Client: The target is an Asp/Glu racemase, or possibly one domain of it: MKRRIGCLHAHYANIEYIEQAFSKVEAELLHFVDPALVYRVSSDDSFSLPDAERKVKEQIEWIAQARVDAILITCTNYVALLQDDQLAVTVPVIKIDEPFFDLVSHREGNQILLFTNPATVEGTMGRLQEYASAIGRRPDIEVRVIPDTFELFMQGNREQYKNVLAASIRELLAADQGKAISVAQLSMTEAARSVSEETGVAIGNPLDALAPYVENALFK

The starting minibinder is: MLEELIEELKELSRRVLSSKKLVTIKEYKELMKIVRALALDEDLTEETFKEVFADIGKGVLPQHARLYHKLKKYGEGVFQYRLQQRRNQ

Computed backbone of the complex, before any changes:
């Protein structure tokens, strides 16, 4: 029996990433995209919080009517507006960052979490700590920002970005073969996968965490 | 300075969370920014964090209780991240 996952996006570009994440999973993806809502959230200073929260709720309940087995919210702005306890849905509602946060939160021992964009560290780590606390976990995380690399990504220099990141990950593995390493940003996925293929060591990343987490939620 | 952040958060919280007016996205974003800045301040202790939010909570109208708890949980997460970074240094 093929499971159906309803996906709520703010941007069309996220469709490709989600299709990639589930490419080897027997699931049907239904994509719902609302760029107008994210525009209002980002740009309309007078938009009320209760109205924004109600709109996200309405979108999720609308998606639930498409006979879905789970709902995936890929926009962190919409996740921030979600009122879980007020949803009239009976299927799991999964937030884009939950699979990765769950992966990291359940690791034992010291682990390294890599970033390239320093502007995102405190926000991401705050939400990760919030998630971990809510499930009774206290992961031991060493955060490292790989210097001077995010500009390569912003300039469109994807190959150099990937190569510099992969080299950094390889150096960390050589220094401590048993240490768990994850990359915190979707842009780092290719480098993480490259090192994993080369070394046989799993490098955690947000894209690869999605399908196993969703499958587990569907079969419970 | 920590004292200035505390007063800024308390003042904005009073205007937003103790008012019957609907909270705007702009006000929500401003509260989140101040909470993050407060939680990252190296002089902030857990005791002071709890005291600040307890004071804010006294004036929160029922219609804003969910937002108040969201702000507190977010701040707690950022604060715990800061403490973990200090321990790893």

Where do they meet?

Consultant: The binder's second helix and the preceding loop lie against the target's Val41 to Ala52 stretch. Its fourth helix runs past the target's Asp85, along the helix from Val121 to Glu130, and onto the strand from Asp140 to Val143. All structures and outcomes here come from computation, not experiment.

Client: The binder's Gln85 rests against the target's Val143. Would Q85S bind more weakly than the starting sequence, or more strongly?

Consultant: More weakly, by prediction. Serine keeps no stable contact, probably being too short to reach the valine.

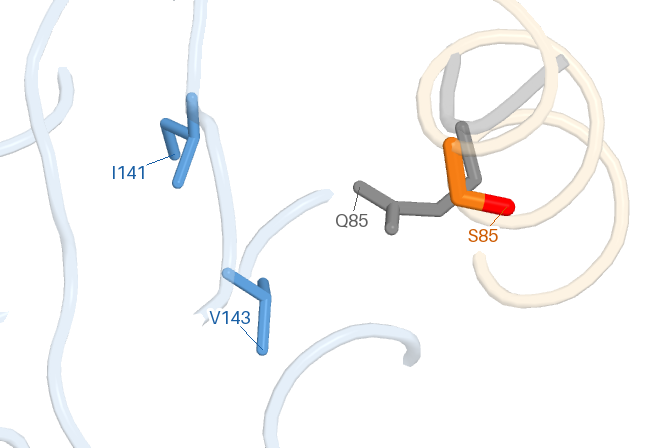
Q85S near the target's Ile141 and Val143, with the old side chain gray, the new one orange and target residues blue. In every panel, a dashed line is a polar contact in that particular model; the text counts only contacts that most of the models share.

Client: Arg66 forms a salt bridge with the target's Asp85 and touches its Gln86. Is R66L harmful or helpful?

Consultant: Harmful, the model suggests. Leucine only grazes the target's Gln83 and Gln86, and losing the charge pair is the likely cost.

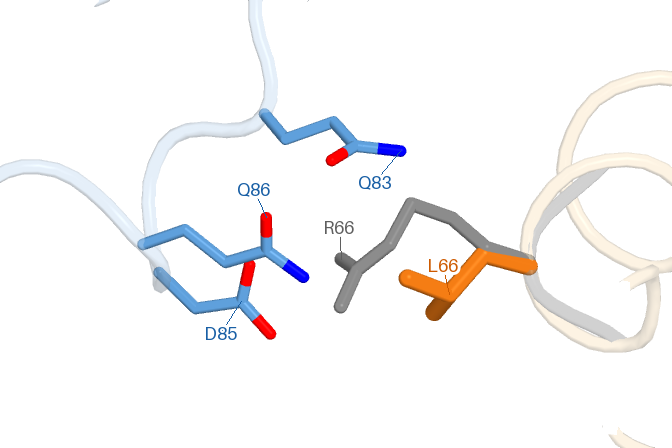
R66L near the target's Gln83, Asp85 and Gln86.

Client: Does R66T+Y81F make a better or a worse binder? It replaces that arginine along with Tyr81, which lies against the target's Val121, Glu122 and Met125.

Consultant: A far worse one, as modelled. Threonine hardly reaches the target, while phenylalanine keeps tyrosine's partners and adds Val143. I suspect the missing salt bridge, but the two effects cannot be separated.

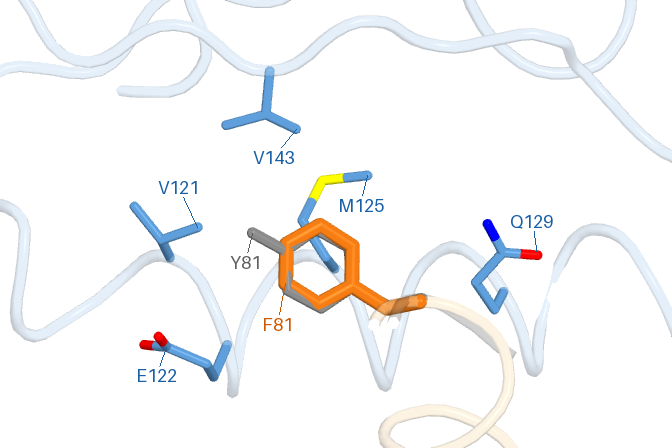
Y81F near the target's Val121, Glu122, Met125, Gln129 and Val143.

Client: Lys26 leans on the target's Asp45. Is binding preserved, improved or reduced after K26A?

Consultant: Preserved, the prediction says. Alanine still touches Asp45, so the positive charge seems dispensable. The parent sequence, meaning the best so far, remains the starting one.

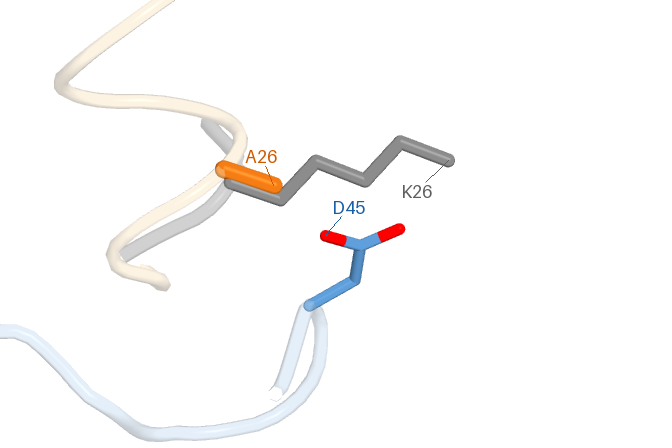
K26A beside the target's Asp45.

Client: Back to Arg66 and its bridge to the target's Asp85. Does R66E weaken the binder?

Consultant: Yes, it is predicted to be much weaker. Glutamate puts a negative charge beside Asp85, presumably turning attraction into repulsion.

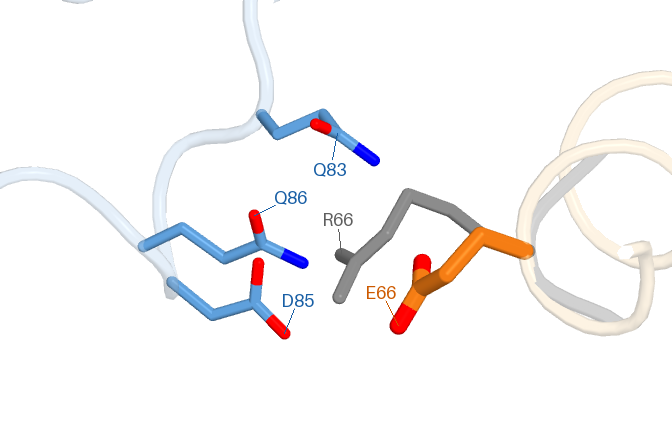
R66E near the target's Gln83, Asp85 and Gln86.

Client: Lys29 hydrogen-bonds to the backbone of the target's Val41, and Gln85 meets its Val143. Should K29T+Q85N count as a gain of binding?

Consultant: No, the computed result is a large loss, with no reliable placement of the binder. Both shorter side chains may fall short of their partners, though neither can be blamed individually.

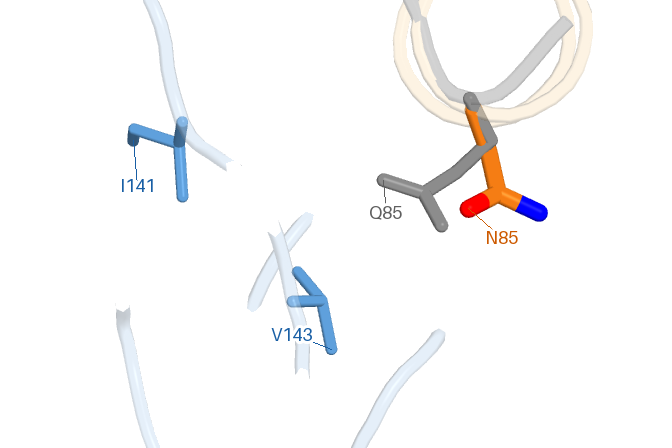
Q85N with the target's Ile141 and Val143.

Client: Gln80 sits against the target's Gln129. Would Q80R bind more weakly or more strongly than the parent sequence?

Consultant: Probably neither; the predictions are roughly equal, so it is not kept. Arginine still meets Gln129. Elsewhere, the binder's Arg87 gains a salt bridge to the target's Asp140 while some packing disappears, perhaps cancelling out.

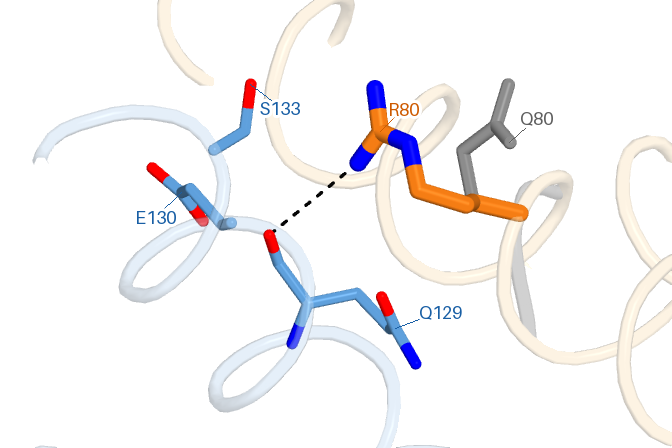
Q80R near the target's Gln129, Glu130 and Ser133.

Client: Q80E+N88H changes that same glutamine and Asn88, which hydrogen-bonds to the backbone of the target's Ile141. Harmful or helpful?

Consultant: Helpful, according to the model, and this mutant becomes the parent sequence. Glu80 keeps the Gln129 contact and forms a salt bridge with the target's Arg138. His88 hydrogen-bonds to the target's Asn110 and Asp140 and rests on its Glu142. Either mutation, or both, could explain the gain.

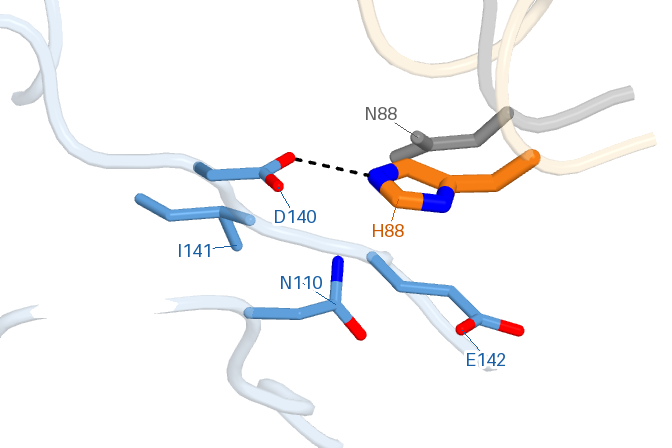
N88H near the target's Asn110, Asp140, Ile141 and Glu142.

Client: Gln84 now hydrogen-bonds to the backbone of the target's Pro139 and Ile141. Could you assess whether Q84R makes the binder better or worse?

Consultant: Worse, in the prediction. Arginine bonds to the backbone of the target's Arg138 and Pro139 instead, giving up Ile141. It also brings positive charge close to Arg138, and the binder's Glu80 stops packing there, so repulsion and crowding are plausible causes.

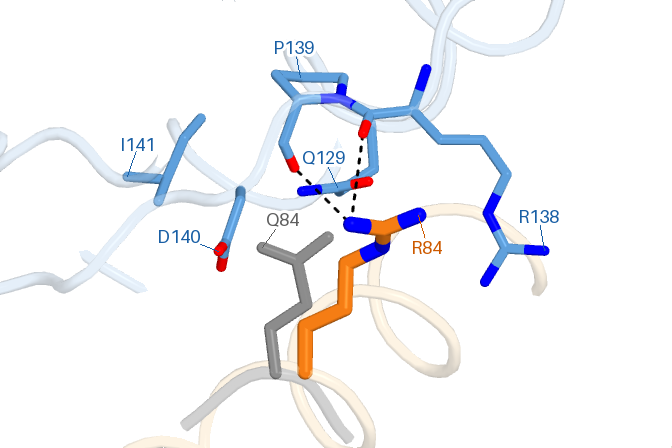
Q84R near the target's Gln129 and Arg138 to Ile141.

Client: Tyr74 lies over the target's Gly126. Does Y74R preserve, improve or reduce binding?

Consultant: It improves predicted binding and joins the parent sequence. Arginine lies along the target's Arg127 and forms a salt bridge with its Glu130. That charge pair seems worth more than the aromatic ring's contact.

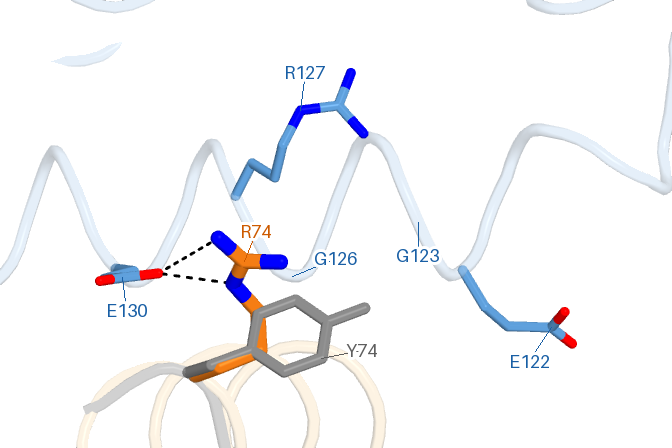
Y74R near the target's Glu122, Gly123, Gly126, Arg127 and Glu130.

Client: Gly77 only brushes the target's Met125, Gly126, Gln129 and Glu130. I wonder whether G77A makes the binder weaker.

Consultant: Not weaker, just equivalent as computed, so glycine stays. The added methyl group fits against the last three of those residues, but the binder's Lys73 and Glu80 lose packing, which may offset it.

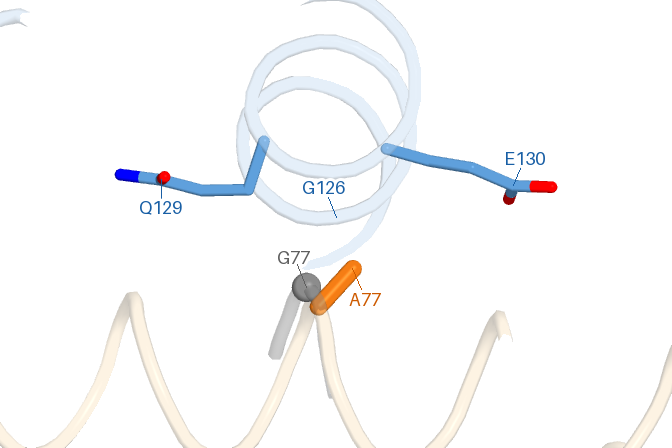
G77A near the target's Gly126, Gln129 and Glu130.

Client: Lys73 rests on the target's Glu130. Should K73E be considered a gain-of-binding mutant?

Consultant: No, it is expected to lose a great deal. The new glutamate sits near Glu130 and probably repels it. A salt bridge appears between the binder's Lys70 and the target's Glu53, but apparently cannot compensate.

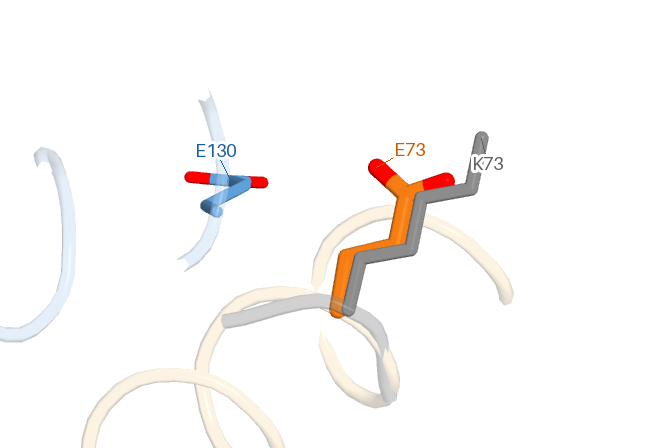
K73E beside the target's Glu130.

Client: K73H+Q84P replaces that lysine and Gln84, with its bonds to the target's backbone. Weaker or stronger than the parent sequence?

Consultant: Far weaker, most likely, and the modelled binder sits differently. His73 now meets the target's Ile135 and Gly136, and Pro84 its Arg144. Proline cannot make glutamine's hydrogen bonds and tends to distort helices, though the histidine may contribute too.

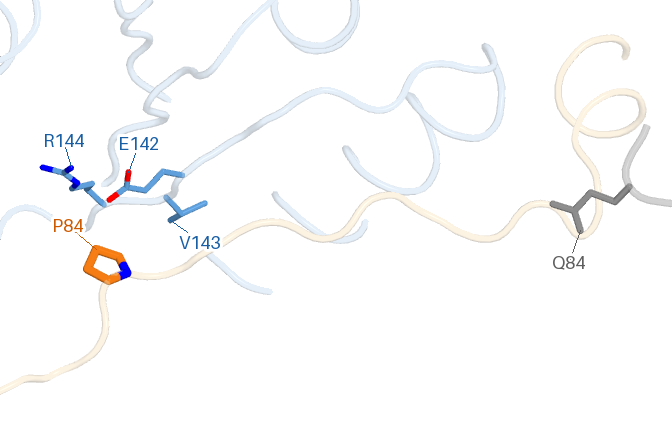
Q84P near the target's Glu142, Val143 and Arg144, with the parent binder overlaid on the mutant's pose.

Client: Returning to Lys26, next to the target's Asp45, is K26E harmful or helpful?

Consultant: Very harmful, by prediction, and no trustworthy pose emerges. Since alanine is tolerated here, the likely trouble is adding negative charge beside Asp45, rather than losing the lysine.

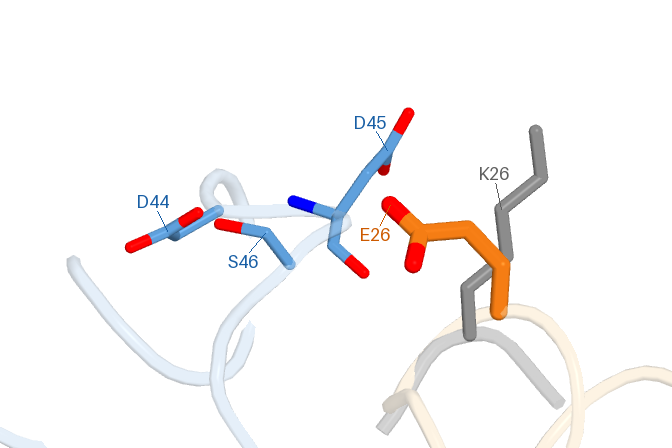
K26E overlaid on the parent's pose, near the target's Asp44, Asp45 and Ser46.

Client: Gly57, in the binder's third helix, has no consistent contact with the target. Does G57E give a better or a worse binder?

Consultant: A better one, as modelled, and it is kept. Glutamate makes no consistent contact either, so the interface does not explain the gain. Replacing a flexible glycine might steady the helix, but that is conjecture.

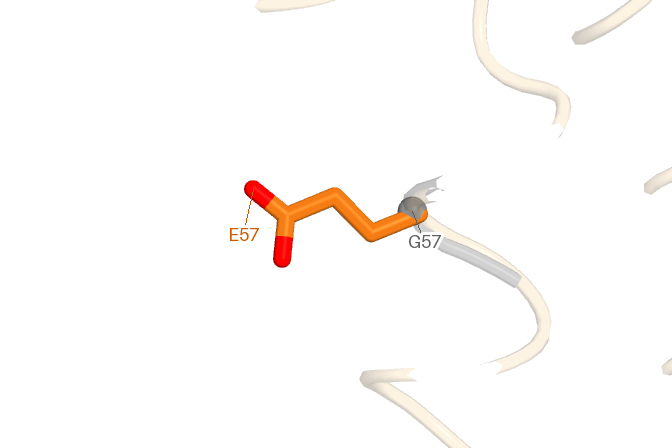
G57E, with no target residue close enough to be drawn.

Client: Which design is best overall?

Consultant: The one carrying G57E+Y74R+Q80E+N88H, predicted to be far better than the start and to have a confidently modelled interface: MLEELIEELKELSRRVLSSKKLVTIKEYKELMKIVRALALDEDLTEETFKEVFADIEKGVLPQHARLYHKLKKRGEGVFEYRLQQRRHQ

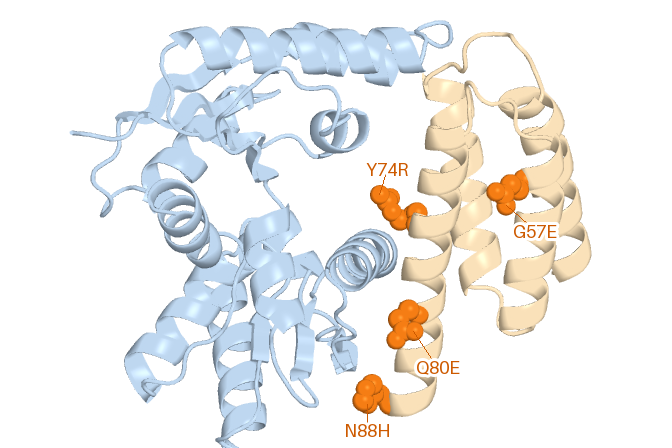
The whole final complex, with the target pale blue, the binder pale orange and side chains that differ from the start as orange spheres.

Client: So what does this target want from a binder?

Consultant: The predictions favor matched charges: binder Arg66 facing the target's Asp85, Lys73 and Arg74 facing its Glu130, and Glu80 facing its Arg138, although Glu80's benefit is seen only together with His88. Along the target's strand, they favor neutral, polar side chains with enough reach, namely Gln84, Gln85 and His88.

The modelled interface also has a hydrophobic base. The binder's Ile25 nestles among the target's Val41, Phe47, Leu49 and Ala52, its Val23, Tyr28 and Leu67 gather around Leu49, and its Tyr81 covers Val121, Met125 and Val143. None of these is mutated alone, so their importance is inferred from contacts.

Binder positions 26 and 77 tolerate alanine, and position 57, away from the interface, does better with glutamate than glycine. The predictions argue against acidic residues at 26, 66 and 73, losing the positive charge at 66, shortening Gln85, and arginine or probably proline at 84.